Q: A methionine sits among leucines on a helical face of the bacterial ribonuclease VapC, with glutamates close by. What does a nanobody need to fit there?

The target is MTPERVVLDTNIVIDLLKKVPAVVERFLALMEAQTRFLICPLVVAEVYAGAFKREYKDIEALFDLCQRIDMDSDTGRIAGLYANQYGKAYQGISLEDYVLAATARTQRCPLWTHNRKHYPMDDIALLLA

The starting nanobody is QVQLVETGGGLVQPGGSLRLSCTASGFTFSDYLMRWVRQAPGKGLEWLSGIALGELLKTYADSVKGRFTISRDNAKNTLYLQMNSLQPDDTAVYFCAALGVRKGDPNSPSGRNTYWGQGTQVTVSS

Predicted complex (target, then binder):
Amino acid sequence: MTPERVVLDTNIVIDLLKKVPAVVERFLALMEAQTRFLICPLVVAEVYAGAFKREYKDIEALFDLCQRIDMDSDTGRIAGLYANQYGKAYQGISLEDYVLAATARTQRCPLWTHNRKHYPMDDIALLLA
Amino acid sequence: QVQLVETGGGLVQPGGSLRLSCTASGFTFSDYLMRWVRQAPGKGLEWLSGIALGELLKTYADSVKGRFTISRDNAKNTLYLQMNSLQPDDTAVYFCAALGVRKGDPNSPSGRNTYWGQGTQVTVSS
Repeated sequence: MTPERVVLDTNIVIDLLKKVPAVVERFLALMEAQTRFLICPLVVAEVYAGAFKREYKDIEALFDLCQRIDMDSDTGRIAGLYANQYGKAYQGISLEDYVLAATARTQRCPLWTHNRKHYPMDDIALLLA
Repeated sequence: QVQLVETGGGLVQPGGSLRLSCTASGFTFSDYLMRWVRQAPGKGLEWLSGIALGELLKTYADSVKGRFTISRDNAKNTLYLQMNSLQPDDTAVYFCAALGVRKGDPNSPSGRNTYWGQGTQVTVSS
């Protein structure tokens, strides 16, 4: 079943820009199904932090396909509560990961990532690469 | 009026090559996911390849990976399929298709309209 909406993790955006075949194939299938892709400011920041100037045109073309969403304080609160709940048991999870999980929860849609081990919470759905 | 026209089909020997073209009119070509599909005699439609966001994103069915190359020229409103190492199993009518892509801006017009060309025959035979 293809989702109506999906939040993109940074690693998925980077794989698209690097043209990783499995990720490209799935992205095009989701486009055909008319899935709406969501990106939050954190993902935008992380992509540009690692980008070369020659990549900016491709990055903006991909982001223009996506719905850019804002992070509100409620999403921040949920991210903090996840960090509090899971931080001791799962040492490899960053605050950035918790923000993405909270974004998926707030948007009520799956998070597309290939990093399942960073998302132990059971109140969000994952779309795995 | 929307139109997709495939050209470049014909008869070719096994191991040969053909280049198909699909020329589009009546819509904003650059906004569309483009794809190639074929129908062999007595069989259903087989998806072959897709291309989106200019040439940034390309994908291929396993059956044609490494032999077929999809490309597009948005300035000429033309989609291409380079077909190499053709075998008799590649004999089919080849169609191009255009699918409107949902843009991120919810106010932008986008639709689920799919447009199809008339098809071009490719025959691979000794």

A: All the structures and binding outcomes here are computed, and none is measured. Numbering is sequential along each chain, with no antibody scheme. That methionine is the target's Met31, covered by the binder's Ala52 and Val101. Leucines from the binder's CDR2 loop lie against the helices, while CDR3 reaches target Gln34 and Arg36.

Q: Call the best design so far the template. Is the variant with binder Leu33 to Tyr better, worse or tied?

A: Worse, by prediction. In CDR1, Leu33 only grazes target Leu28, Met31 and Glu32. A bulky ring may not fit there, but the variant has no reliable pose to confirm that.

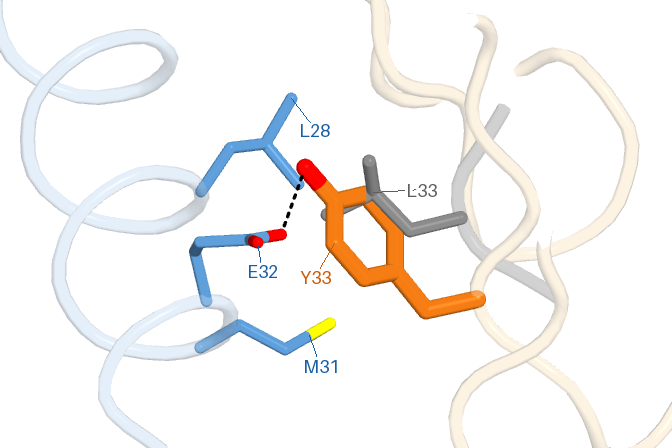
Leu33 to Tyr near target Leu28, Met31 and Glu32, with the old side chain gray, the new one orange and target residues blue. The close-ups each come from a single predicted structure, whose polar contacts are dashed; only those that persist from model to model count as bonds in the text.

Q: How do Ala52 to Gly and Leu56 to Phe together look for binding?

A: Very poor; predicted binding deteriorates sharply. In the template's CDR2, Ala52 rests on target Met31 and Leu56 on target Asp58. Glycine removes a methyl group and phenylalanine adds bulk, but the variant's placement is uncertain, and neither mutation can be blamed alone.

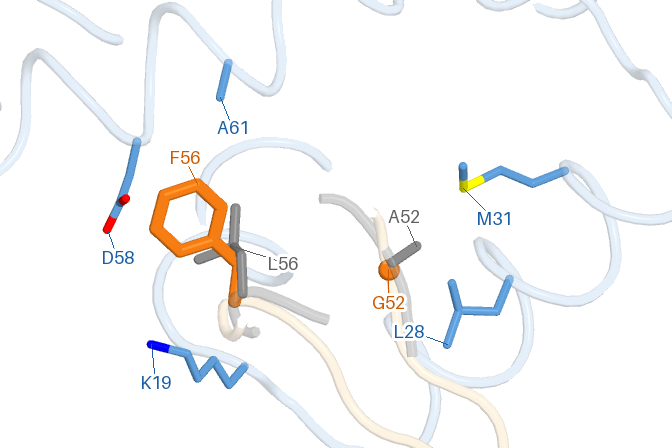
Ala52 to Gly and Leu56 to Phe, overlaid on the template's pose near target Lys19, Leu28, Met31, Asp58 and Ala61.

Q: How does binding shift, if at all, with Leu57 to Thr plus Arg112 to Asn?

A: It shifts far downward in the prediction. Leu57 in CDR2 nestles against target Val24, Phe27 and Leu28, and Arg112 in CDR3 against target Gln34. The shorter replacements may give up that packing, though no dependable pose emerges and their effects cannot be separated.

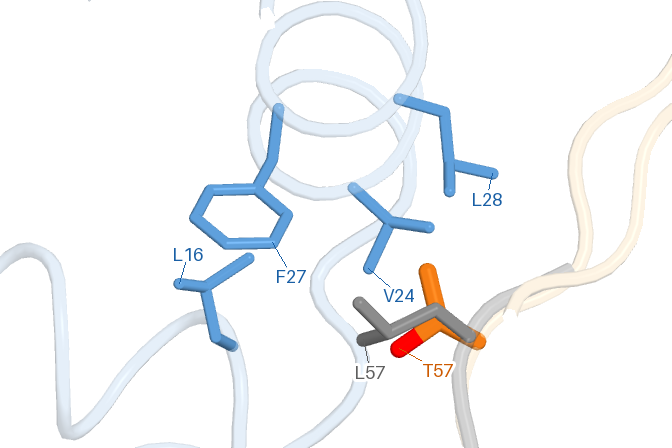
Leu57 to Thr, overlaid on the template's pose near target Leu16, Val24, Phe27 and Leu28.

Q: Better, worse or a tie for Arg102 to Gln?

A: Worse, as modelled. This CDR3 arginine hydrogen-bonds to the backbone of target Gln34 and lies against target Arg36 despite their like charges. Glutamine's contacts are unclear, but removing the charge is apparently not enough to help.

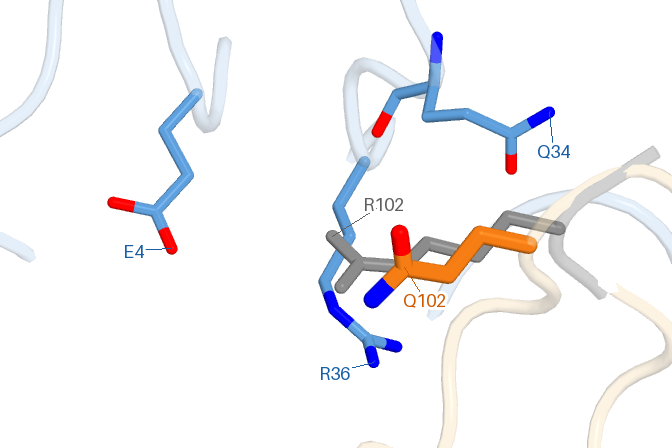
Arg102 to Gln near target Glu4, Gln34 and Arg36.

Q: How does Gly104 to Tyr with Arg112 to Tyr look?

A: Very poor, with much weaker binding expected. In CDR3, Gly104 makes a backbone-to-backbone hydrogen bond with target Leu65, and Arg112 touches target Gln34. Two rings might distort the loop, but the variant cannot be placed with confidence.

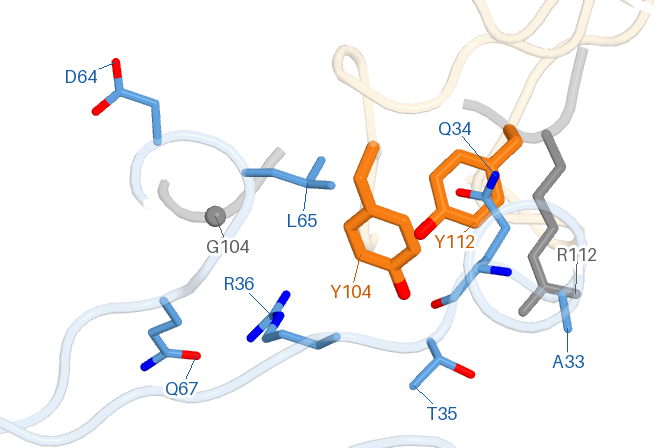
Gly104 to Tyr and Arg112 to Tyr, overlaid on the template's pose near target Ala33, Gln34, Thr35, Arg36, Asp64, Leu65 and Gln67.

Q: Does binding shift with Thr59 to Glu?

A: It is predicted to drop steeply. Thr59 in CDR2 sits against target Glu25 and Leu28. No trustworthy pose results, but repulsion between the two glutamates is a plausible cause.

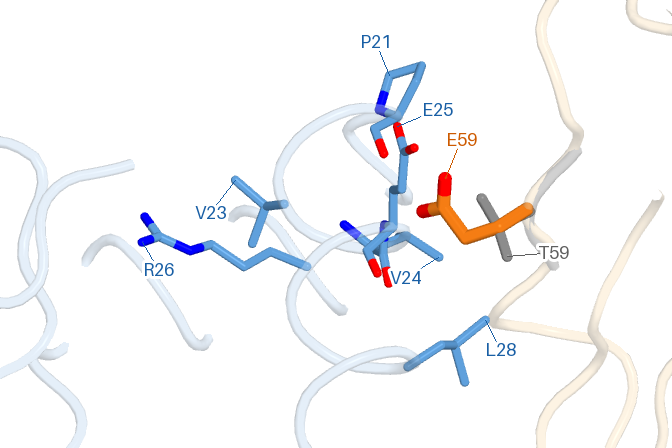
Thr59 to Glu, overlaid on the template's pose near target Pro21, Val23, Val24, Glu25, Arg26 and Leu28.

Q: How would you tag Gly54 to Asn?

A: Better, by prediction, and it becomes the template. Gly54 in CDR2 has no steady contact, whereas asparagine hydrogen-bonds to the backbone of target Ala61 and leans on target Leu65, probably anchoring the loop. Nearby, binder Ala52 trades target Met31 for Leu65, binder Leu56 gains target Lys19 and Ala61, and binder Leu53 loses target Leu62.

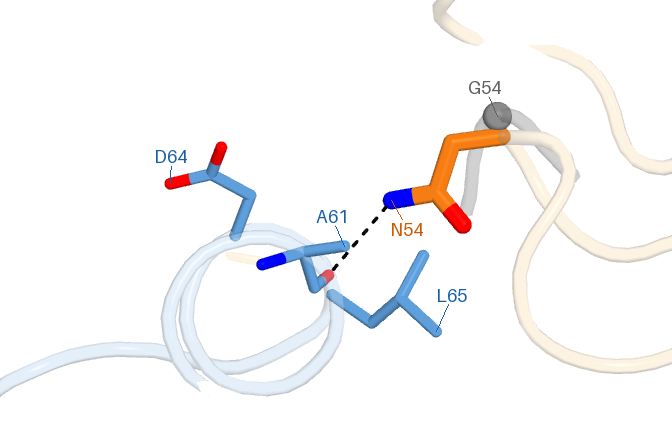
Gly54 to Asn near target Ala61, Asp64 and Leu65, with the old binder overlaid on the new pose.

Q: How does Leu33 to Arg look on that template?

A: Very poor; computed binding falls a long way. Leu33 now presses against target Met31 and Glu32. Arginine could in principle pair with the glutamate, but no convincing pose appears. A long, charged side chain may suit the methionine badly.

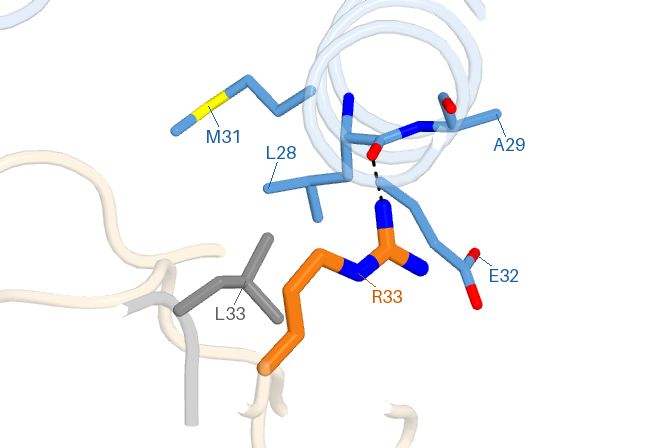
Leu33 to Arg near target Leu28, Ala29, Met31 and Glu32.

Q: Which way, if any, does binding move with Leu33 to Ile?

A: Downward, in the prediction. Isoleucine touches the same target residues, Met31 and Glu32, so the contacts do not explain the loss.

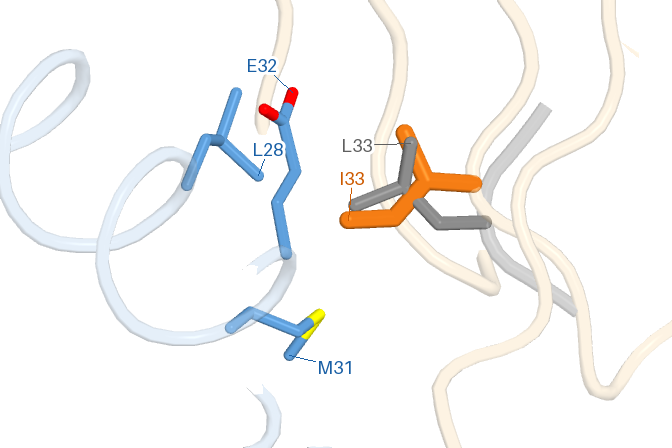
Leu33 to Ile near target Leu28, Met31 and Glu32.

Q: Better, worse or tied for Asp105 to Asn with Pro106 to Lys?

A: Better, as computed, and both carry forward. Neither original CDR3 residue has a lasting contact. Now Asn105 meets target Gln67, and the backbone of Lys106 hydrogen-bonds to target Arg36. Binder Arg102 also gains a salt bridge to target Glu4 and packing against Gln34. The loop may settle closer, but neither mutation earns the credit alone.

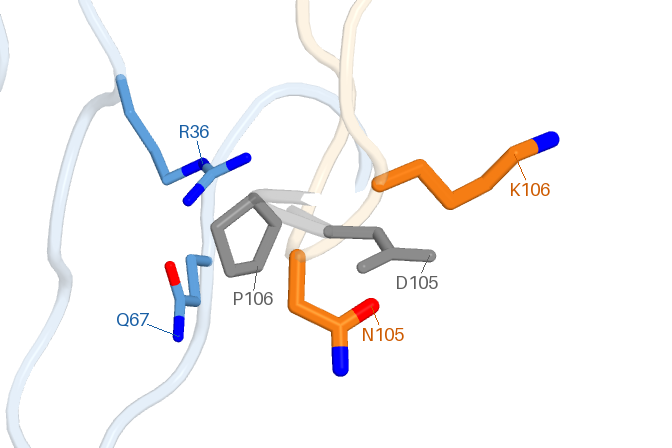
Asp105 to Asn and Pro106 to Lys near target Arg36 and Gln67.

Q: How does Leu33 to Ile look in this new setting?

A: Very poor; predicted binding deteriorates greatly. Either side chain reaches target Met31 and Glu32. Isoleucine's branch near the backbone may fit less well, though the contacts do not show it.

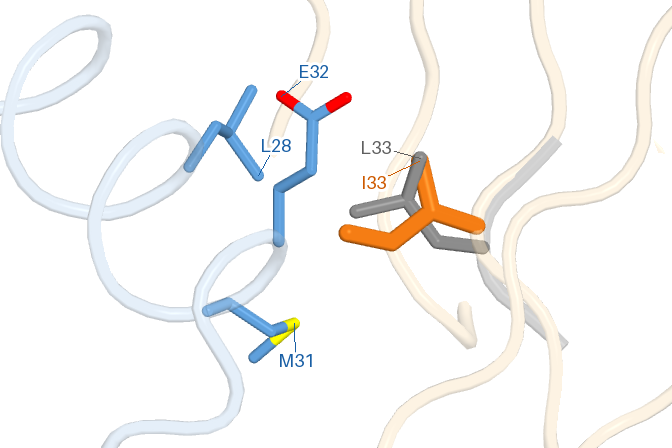
Leu33 to Ile beside target Leu28, Met31 and Glu32.

Q: How does binding respond to Asn54 to Glu?

A: It is expected to fall sharply. Glutamate loses asparagine's hold on target Ala61 and Leu65, perhaps because it cannot donate a hydrogen bond. Binder Ala52 returns from target Leu65 to Met31, and binder Leu53 and Leu57 pick up target Leu62 and Leu28, respectively. Binder Leu33 and Leu56 let go of target Met31 and Lys19.

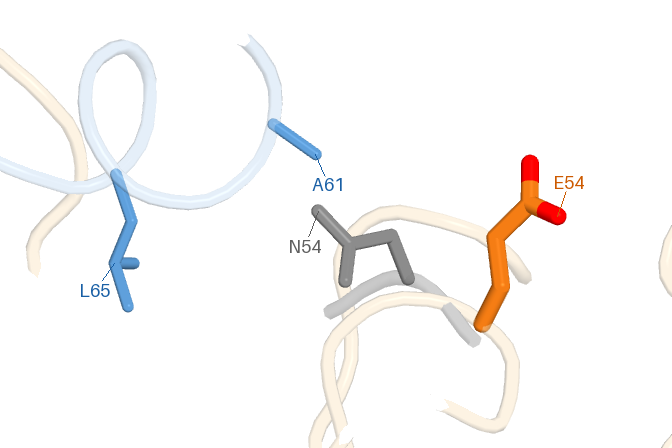
Asn54 to Glu near target Ala61 and Leu65.

Q: What tag does Lys58 to Arg get?

A: Far worse, by prediction. Lys58 in CDR2 just brushes target Val24 and Leu28, and arginine keeps its charge. The variant has no reliable pose, and those faint contacts leave so large a loss unexplained.

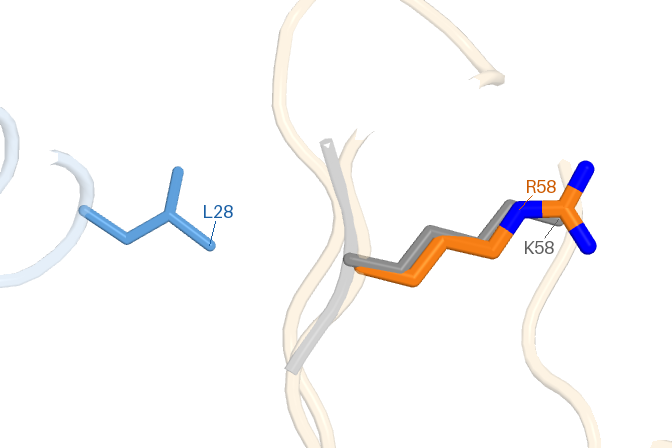
Lys58 to Arg, overlaid on the template's pose near target Leu28.

Q: How does Arg102 to Pro look?

A: Promising: modelled binding improves, and this becomes the template. Proline gives up the salt bridge to target Glu4 but stays against Gln34 and Arg36, without the like charge. Binder Arg112 gains a hydrogen bond to the backbone of target Ala33, while binder Asn105 loses its packing against target Gln67. Since glutamine also removes the charge yet fares worse on the starting template, proline's rigidity or the altered loop around it may matter.

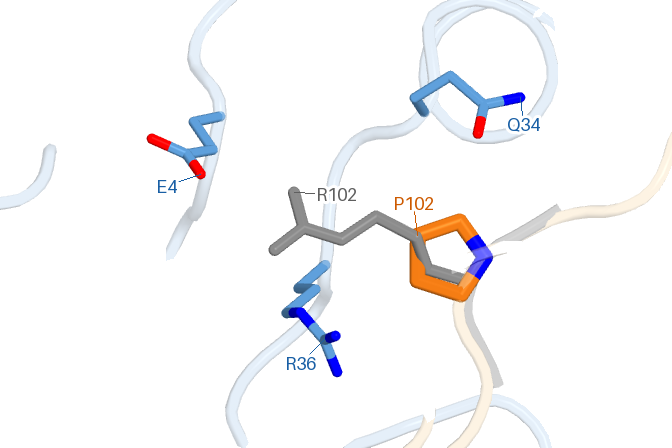
Arg102 to Pro near target Glu4, Gln34 and Arg36.

Q: With that proline in place, does Leu33 to Ile shift binding?

A: It shifts downward, as predicted. Position 33 keeps target Met31 and Glu32, and binder Leu53 gains Met31, but binder Arg112 loses target Ala33 and Gln34. The altered shape may unsettle CDR3.

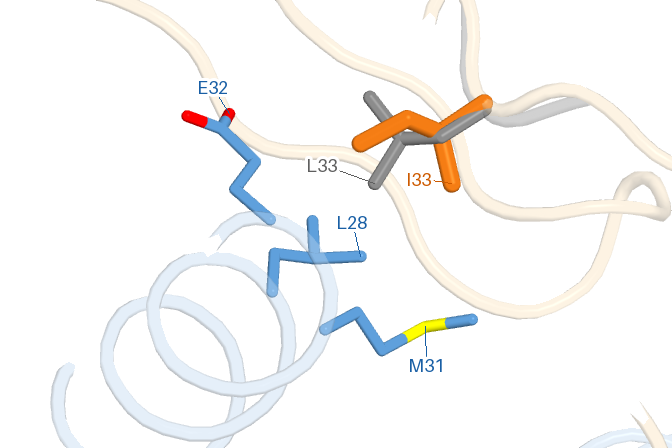
Leu33 to Ile with target Leu28, Met31 and Glu32.

Q: Which design comes out best overall?

A: The one carrying Gly54 to Asn, Arg102 to Pro, Asp105 to Asn and Pro106 to Lys. It is predicted to bind far better than the start, with a confidently modelled interface.

Its sequence is QVQLVETGGGLVQPGGSLRLSCTASGFTFSDYLMRWVRQAPGKGLEWLSGIALNELLKTYADSVKGRFTISRDNAKNTLYLQMNSLQPDDTAVYFCAALGVPKGNKNSPSGRNTYWGQGTQVTVSS

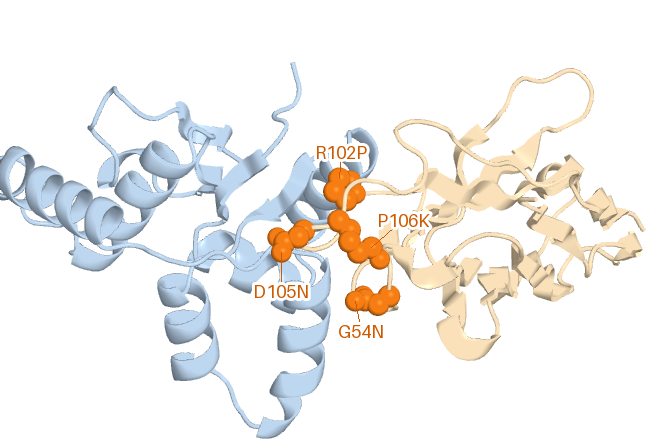
The final complex, with the target pale blue, the binder pale orange and side chains that differ from the start as orange spheres.

Q: So what does this target want from a binder?

A: The predictions favor aliphatic side chains against the helices: binder Leu33 and Val101 on target Met31, and binder Ala52, Leu53, Leu56 and Leu57 across the patch that includes target Val24, Phe27, Leu62 and Leu65. At binder position 33, leucine beats tyrosine, arginine and even isoleucine. In CDR2, they favor neutral polar residues at 54 and 59, with asparagine bonding to the target backbone and threonine beside target Glu25.

In CDR3, they favor proline at 102 and the Asn105 and Lys106 pair, in a loop that hydrogen-bonds to target Gln34, Arg36 and Gln67, often through its own backbone. They disfavor glutamate at binder positions 54 and 59 and arginine at 58. Binder Ala52, Leu56, Leu57, Gly104 and Arg112 also look worth keeping, though that evidence comes only from paired mutations.